# Fitting a minibinder to a Termititenax hydrolase

The target is a haloacid dehalogenase superfamily hydrolase from Termititenax, or possibly one domain of it: MPLNLTAKKLFLFDFDGTLVNTAAGILSSINYTREHYGLPALDFKQARQHIGTGRGNLLDGILIEKPGIDRAAATLLFQEHHDTHMYEQIRFYPGLAVFLQRLRAAQKLLGIVSNKQRHLLVQILEHLKSPVAFDLIIGADTLPERKPSALPLLHACATLKTPPDQAVMFGDSIYDVLAGQNAGILTIGCAWGFQGAEPFRSNPPDWVIENIQEIII

The starting design is an 88-residue minibinder: LTATVEIWQGNKRFYVVVLEIDGEPQNFVAKVKKPGDKTATNVGFSTDKKGDFNPDVKAKLTFIDDDTVEIKIKDKDGTLTLTFKRVQ

In silico complex, binder last:
């Protein structure tokens, strides 16, 4: 059944696994880092649970076999590799580019709220020649707190002068669901993301959609 | 001489949001740490329309009484204290 969001004014999106499929580049850098520390490569199925948790949590998860290593050095190694490899097979998920254009045509406000560093979000959007400019981009390093904190979502609402009951949050992970709930913002789980519908079983969002065409604006 | 201050409710706590001071847009968001606290501390503050966080600026909002709020803003140059009365 289609979900009618015509009355909403602010549309907030996670990035990785929601708007843009960034899995190949992230997995490449995961395995580059693991190889440096003598660990076998992970496939996507093994790695996906760590993606979207933020840089520090990601490294802890993918290097769990080596608890005594210098996490700061590992972070730099990952970051340097990822800065040059993040564009591998990168694309908007099906229908998302058109959906963003329709939202802009309907004069809706658009924001990104991601646990990825902000400059990477900007660079990827430029690389993909995004069909729209976002009114606000919040990365992991933009504010003192990140998802699942309510702060990034409430900050977006305050900056764009839109109260939470006029906003909606789209995301593919439990962090998106928790952040939206903590902020009092309607949450939409995007089951096309890295973990499918699995994150939504134990902590359900207000709605789960399998494709973006389920949304009426 | 005016400010727009709103209370926004999340699942587990309230937030105090300052949207405007004397005609200038703000995006100050502060959380109330415990039920009944008269003080909210900033968790996000920006001085521009793009929402860029300025870590050199700290803000604290204190409810003096039901009709009066004090906003303390501190940066590298000093502290500015503003007091607002509810107009209704």
């Amino acid at each position: 059944m289609p979900l009618n969001l015509t009355a909403k004014k602010l549309f907030l999106f996670d990035f990785d696994g929601t708007l843009v499929n960034t899995a190949a580049g992230i997995l490449s850098s995961i395995n580059y880092t693991r190889e440096h520390y003598g660990l076998p490569a992970l496939d996507f199925k093994q790695a996906r649970q760590h993606i979207g948790t933020g840089r520090g949590n990601l490294l802890d998860g993918i290097l769990i076999e080596k608890p005594g290593i210098d996490r700061a050095a590992a972070t730099l190694l990952f970051q340097e590799h990822h800065d040059t490899h993040m564009y591998e097979q990168i694309r908007f998920y099906p229908g998302l580019a058109v959906f963003l254009q329709r939202l802009r045509a309907a004069q809706k406000l658009l924001g990104i709220v991601s646990n990825k560093q902000r400059h990477l979000l900007v660079q990827i959007l430029e690389h993909l020649k995004s069909p729209v400019a976002f009114d606000l981009i919040i990365g992991a390093d933009t504010l003192p707190e990140r998802k699942p904190s309510a702060l990034p979502l409430l900050h977006a609402c305050a900056t764009l002068k839109t109260p939470p009951d006029q906003a909606v949050m789209f995301g593919d992970s439990i962090y998106d669901v928790l952040a939206g709930q903590n902020a009092g913002i309607l949450t939409i789980g995007c089951a096309w993301g890295f973990q499918g519908a699995e994150p939504f079983r134990s902590n359900p969002p207000d709605w789960v959609i399998e494709n973006i065409q389920e949304i009426i604006i | 001489l005016t400010a727009t201050v709103e209370i926004w409710q999340g699942n587990k706590r309230f937030y105090v949001v300052v949207l405007e001071i004397d005609g200038e847009p703000q995006n100050f968001v502060a959380k109330v740490k415990k039920p009944g606290d008269k003080t909210a501390t900033n968790v996000g503050f920006s001085t521009d329309k793009k929402g860029d966080f300025n870590p050199d600026v700290k803000a604290k909002l204190t409810f003096i009484d039901d009709d009066t709020v004090e906003i303390k803003i501190k940066d590298k140059d000093g502290t500015l204290t503003l007091t607002f009365k509810r107009v209704q």

The site centres on a target helix carrying Ala150, Leu151, Leu154, His155, Ala158 and Thr159, followed by a loop with Lys161, Pro163 and Pro164. Nearby lie Arg118, a strand around Ile137, and a loop containing Leu143 and Pro144. Throughout, residues numbered above 100 are the target's, and the rest are the binder's. All structures and outcomes here are computed predictions, unverified by experiment.

1. The first mutant has histidine in place of Gln9, which grazes Ala183 and Gly184, and threonine in place of Val29, which rests on Leu151 and Leu154. Predicted binding is on par with the starting design, which remains the running best. The binder shifts, His9 brushes Pro164, and Thr29 still meets both leucines, probably because threonine shares valine's branched shape.

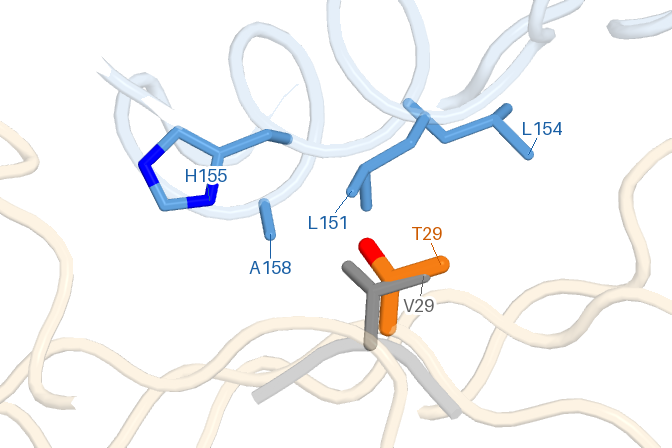
Threonine (orange) in place of Val29 (gray), with the target's Leu151, Leu154, His155 and Ala158 in blue. These views use one predicted model apiece and draw its polar contacts as dashes; the discussion ignores those that don't recur across predictions.

2. Glutamate goes in place of Leu19, a second-strand residue that lies against Ala158 and hydrogen-bonds to Lys161 through its backbone. Carrying it, the binder is expected to attach far less firmly. No reliable pose emerges, perhaps because a charge is costly against the nonpolar Ala158.

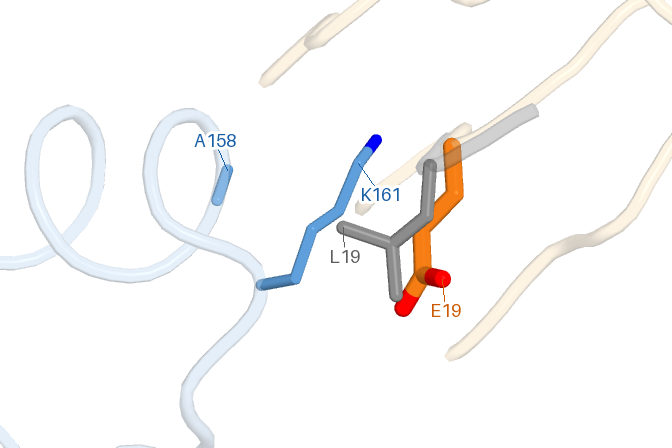
Glutamate in place of Leu19, with the target's Ala158 and Lys161.

3. Next come proline in place of that same Leu19 and threonine in place of Ser46, a loop residue with no lasting target contact. Think of the pair as a large downgrade to predicted binding. The pose is again uncertain. Proline lacks an amide hydrogen and may disrupt the strand, though the threonine could also contribute.

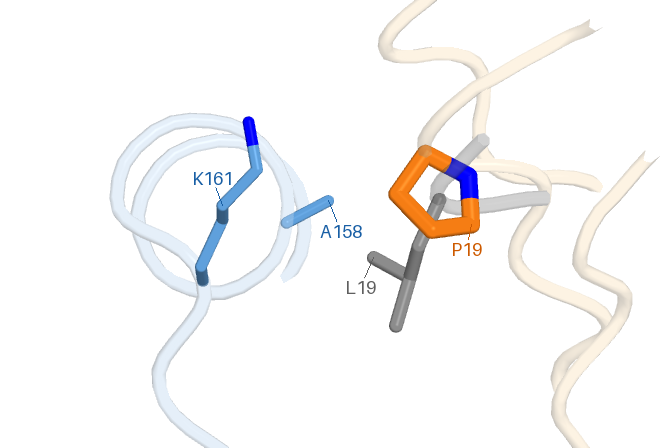
Proline in place of Leu19, with the target's Ala158 and Lys161.

4. Consider tyrosine in place of Trp8, which reaches from the first strand to Leu154, Cys157, Ala158, Pro163 and Pro164. Predicted binding improves greatly, making this the running best. Tyr8 keeps only the prolines, good partners for an aromatic ring. The binder shifts, Phe14 meets Ala150 and Leu154, and Asn11 moves its backbone hydrogen bond from Gln181 to Ala183. The smaller ring may let the whole sheet seat better.

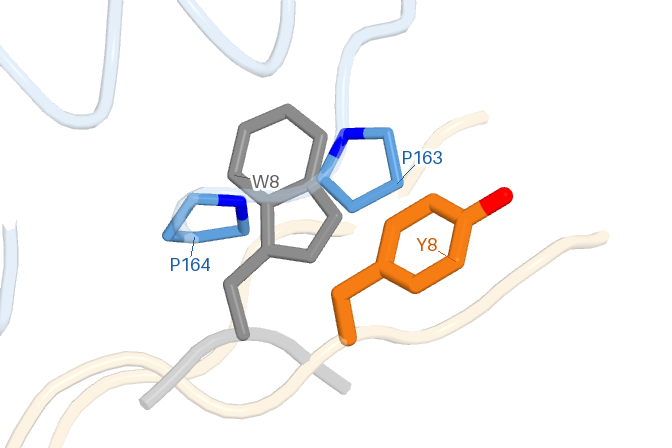
Tyrosine in place of Trp8 beside the target's Pro163 and Pro164, with the old binder laid onto the new pose.

5. This mutant has aspartate in place of Phe14, the second-strand contact with Ala150 and Leu154, and alanine in place of Gly44, which skims Leu151 and His155 from the fourth strand. If both are introduced, modelled binding improves, so both carry forward. Asp14 keeps only Leu154, while Ala44 settles against Leu151. The methyl may fill a gap and steady the strand, but neither substitution is tested alone.

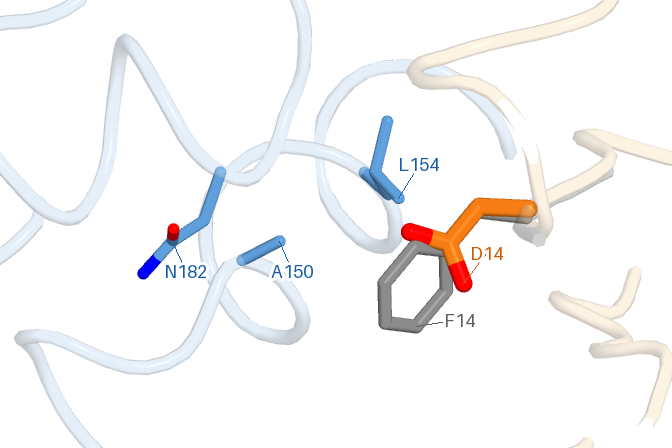
Aspartate in place of Phe14, with the target's Ala150, Leu154 and Asn182.

6. Proline goes in place of Asn27, a loop residue that sits against Ala158 and hydrogen-bonds to its backbone. The mutant is predicted to be looser than the running best. Pro27 touches Ala158 and Thr159 but cannot donate that hydrogen bond, a plausible reason for the loss.

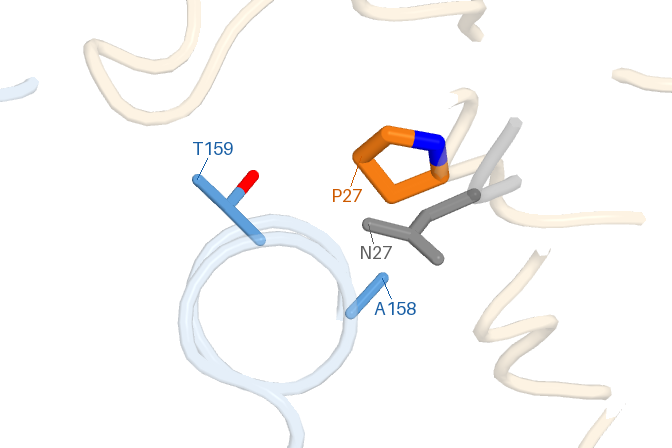
Proline in place of Asn27, with the target's Ala158 and Thr159.

7. Leucine goes in place of Gln9, now grazing Pro164, and alanine in place of Lys50, which brushes Leu136 and Thr159 from a loop. With these, the binder is expected to attach less firmly. Both positions keep their faint contacts, while Asn11 trades its backbone hydrogen bond with Ala183 for simple packing. That may matter, but the contacts offer little other explanation.

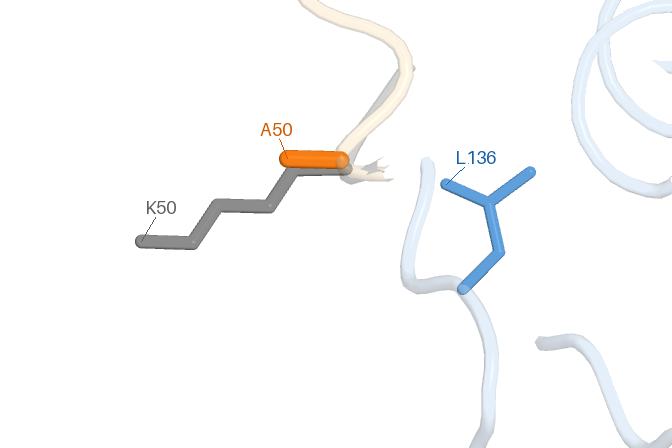
Alanine in place of Lys50, with the target's Leu136.

8. Here proline stands in place of Ser46, which now lightly touches His155 and Thr159. Think of it as a large predicted downgrade. Pro46 actually makes fuller contact with His155, so the cost may come from forcing the loop into an unsuitable shape.

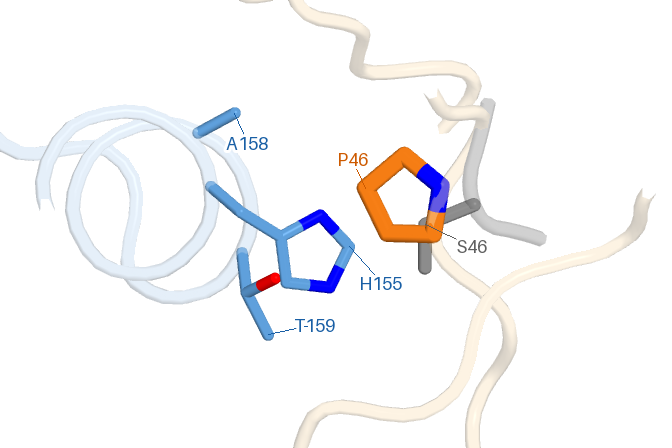
Proline in place of Ser46, with the target's His155, Ala158 and Thr159.

9. Consider alanine in place of Gly10, a loop residue just within reach of Leu154, Pro164 and Ala183. It improves predicted binding and joins the running best. The methyl nestles against Leu154 and Pro164, probably filling a small nonpolar hollow. Elsewhere, Pro25 meets Lys161 and Ser46 meets Thr159, although Asn11 loses its hydrogen bonds to Gln181 and Ala183.

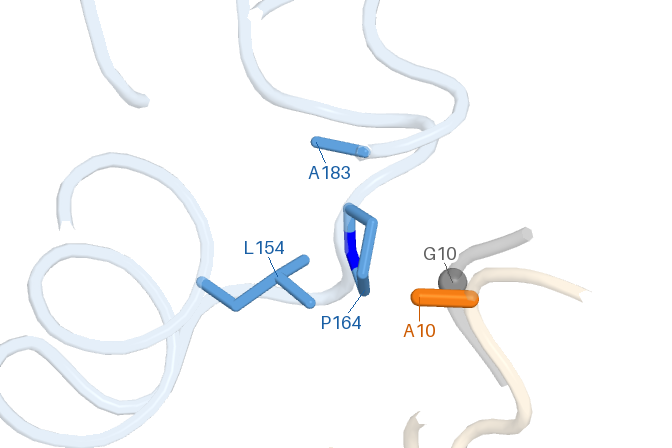
Alanine in place of Gly10, with the target's Leu154, Pro164 and Ala183.

10. Glutamine goes in place of Asp14, which leans on Leu154. If it is introduced, computed binding stays about the same, and the running best keeps aspartate. Gln14 makes the same contact, suggesting that the negative charge is dispensable.

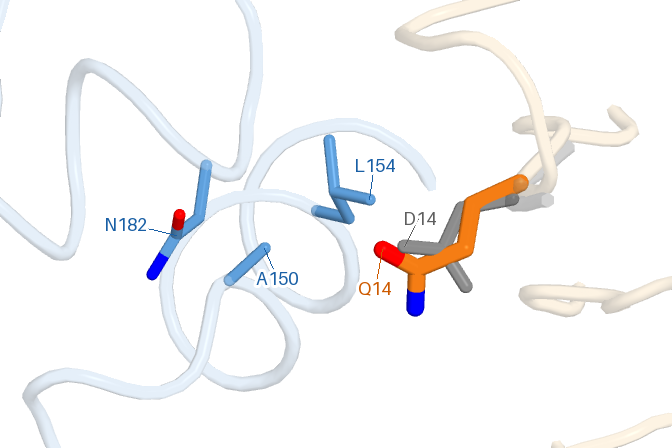
Glutamine in place of Asp14, with the target's Ala150, Leu154 and Asn182.

11. This mutant has tryptophan in place of Asn27, the hydrogen-bond partner of Ala158, and histidine in place of Lys49, a loop residue skimming Asp135, Leu136 and Thr159. Predicted binding is far looser than for the running best, with no dependable pose. The bulky ring may not fit against the helix, though His49 could share the blame.

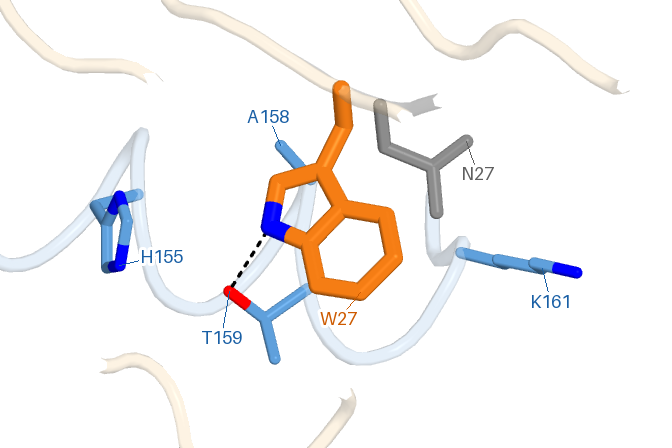
Tryptophan in place of Asn27, with the target's His155, Ala158, Thr159 and Lys161.

12. Aspartate in place of Val18 and glutamine in place of Pro25 alter a strand residue and a loop residue that both rest on Lys161. Carrying them, the binder is predicted to hold far less firmly. Both still touch Lys161, and Gln25 hydrogen-bonds to the Thr159 backbone, but Val16 leaves Pro164 and Asp52 loses its salt bridge with Arg118. Nonpolar neighbours may better suit the lysine's long hydrocarbon stem.

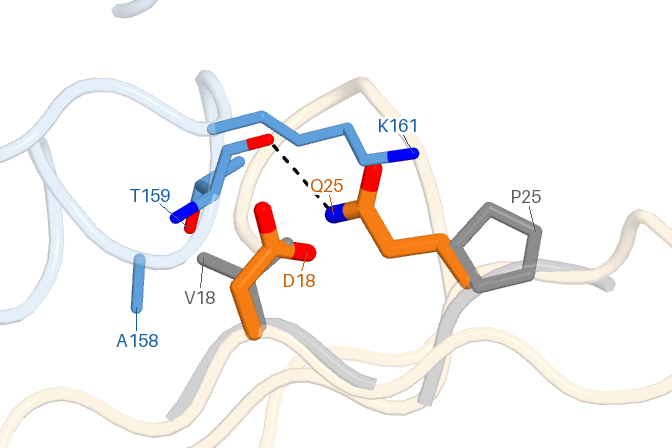
Glutamine in place of Pro25 and aspartate in place of Val18, with the target's Ala158, Thr159 and Lys161.

13. Tyrosine goes in place of Ala10, against Leu154 and Pro164, and methionine in place of Asn27, against Ala158. This amounts to a large downgrade in predicted binding, and the binder cannot be placed with confidence. Tyrosine may overfill the hollow, and methionine cannot supply asparagine's hydrogen bond. Either could be responsible.

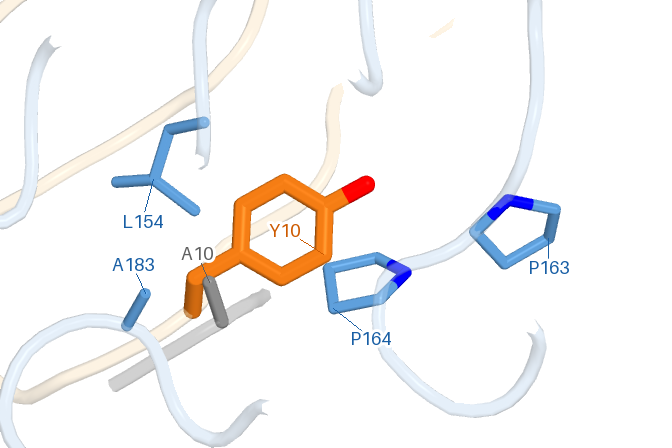
Tyrosine in place of Ala10, with the target's Leu154, Pro163, Pro164 and Ala183.

14. Consider methionine in place of both Lys50, whose backbone pairs with that of Ile137, and Phe53, which covers Thr142, Leu143 and Pro144. Predicted binding barely changes, and the running best stands. Met50 keeps the pairing, adds a backbone hydrogen bond to Arg118 and lies along Asp135, Leu136 and Ile137, while Met53 gives up Thr142. Gains and losses may cancel, or both substitutions may be neutral.

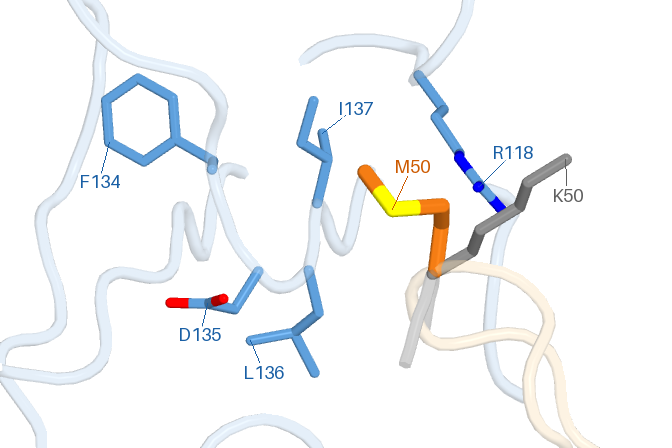
Methionine in place of Lys50, with the target's Arg118, Asp135, Leu136 and Ile137.

15. Leucine goes in place of Phe45, which grazes His155 from the fourth strand. If it is introduced, modelled binding weakens. Leu45 makes no lasting target contact, Pro25 leaves Lys161, and Asn27 and Ser46 lose their hydrogen bonds to the helix. Gains, including a salt bridge from Glu20 to Lys161, apparently fall short. The ring may be bracing the binder's own fold.

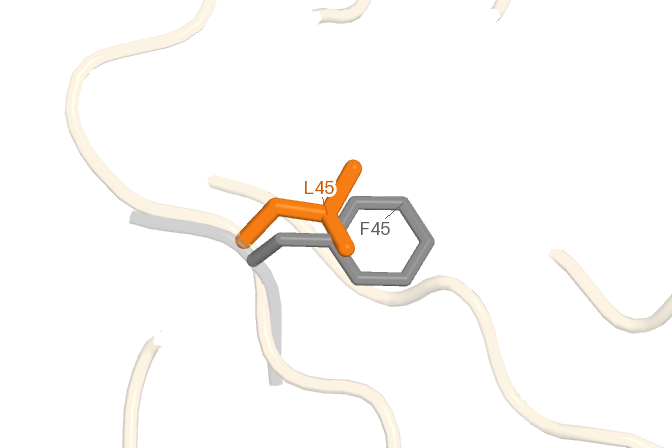
Leucine in place of Phe45, with no target residue close enough to draw.

16. Tryptophan returns in place of Tyr8, on Pro163 and Pro164, alongside glutamate in place of Gly51, whose backbone hydrogen-bonds to His155. The prediction is a looser binder than the running best. Trp8 adds Lys161 and Thr162 to its contacts, while Pro25 loses Lys161. Glu51 rests on Arg118, and both the His155 bond and Asp52's salt bridge disappear. The loop may need glycine, although tryptophan also fared worse than tyrosine earlier.

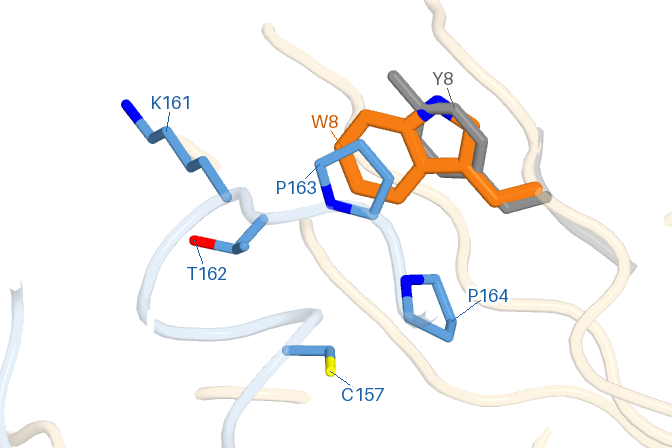
Tryptophan in place of Tyr8, with the target's Lys161, Thr162, Pro163 and Pro164.

17. Leucine goes in place of Phe28, a third-strand residue that only brushes Ala158. Carrying it, the binder is expected to attach less firmly. Leu28 keeps that light touch, but Pro25 parts from Lys161 and Ser46 from Thr159. Like Phe45, this ring probably helps position other residues.

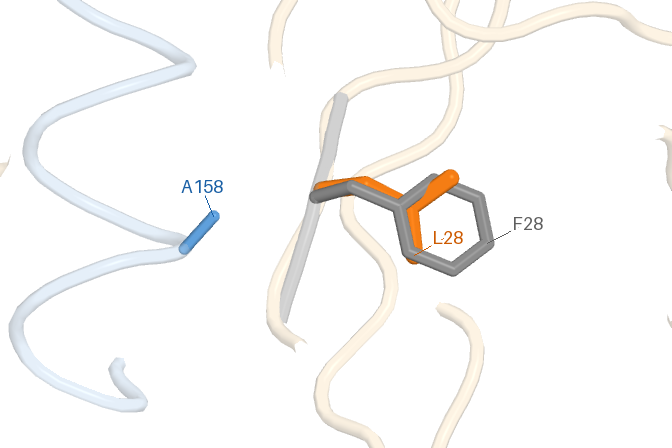
Leucine in place of Phe28, with the target's Ala158.

18. Phenylalanine returns in place of Asp14, on Leu154, with serine in place of Gly51, the backbone partner of His155. Think of this pair as a large predicted downgrade. Phe14 regains Ala150, and Ser51 exchanges the His155 bond for contact with Leu136. Also lost are Asp52's salt bridge, Ser46's hydrogen bond and Pro25's contact with Lys161. Both Gly51 mutants thus point to a distorted loop, though neither isolates that substitution.

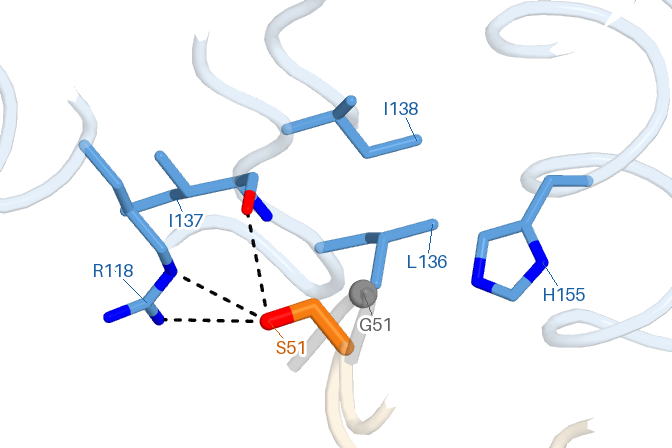
Serine in place of Gly51, with the target's Arg118, Leu136, Ile137 and His155.

The best design overall is mutant 9, with tyrosine in place of Trp8, aspartate in place of Phe14, and alanine in place of both Gly10 and Gly44. It is predicted to bind far better than the starting design, and its interface is modelled with confidence.

Its sequence is: LTATVEIYQANKRDYVVVLEIDGEPQNFVAKVKKPGDKTATNVAFSTDKKGDFNPDVKAKLTFIDDDTVEIKIKDKDGTLTLTFKRVQ

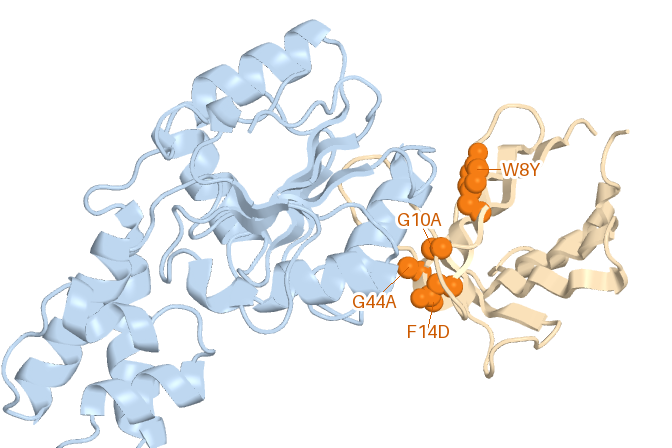
The final complex, with the target in pale blue, the binder in pale orange and the side chains that differ from the start as orange spheres.

The predictions favor a binder that covers the target's helix with compact nonpolar side chains. Val16, Val29 and Val43 together cover Leu151, Leu154 and their neighbours, and Ala44 ends up against His155. Tyrosine suits position 8, beside Pro163 and Pro164, much better than tryptophan, and alanine suits position 10 better than glycine. Position 14 accepts aspartate or glutamine, while Val18 and Pro25 give Lys161 nonpolar company.

Around that core, the favored design uses short polar side chains, with Asn27 hydrogen-bonding to the Ala158 backbone, Ser46 to Thr159, and Asn11 to the Asn182 backbone. One loop adds backbone bonds from Lys50 to Ile137 and from Gly51 to His155, a salt bridge from Asp52 to Arg118, and the Phe53 ring against Leu143 and Pro144.

The predictions argue against glutamate at position 19, proline at 27 or 46, and leucine in place of Phe28 or Phe45, however little those rings touch the target. Paired substitutions also suggest, less certainly, avoiding proline at 19, bulky residues at 10 and 27, polar ones at 18 and 25, and the loss of Gly51.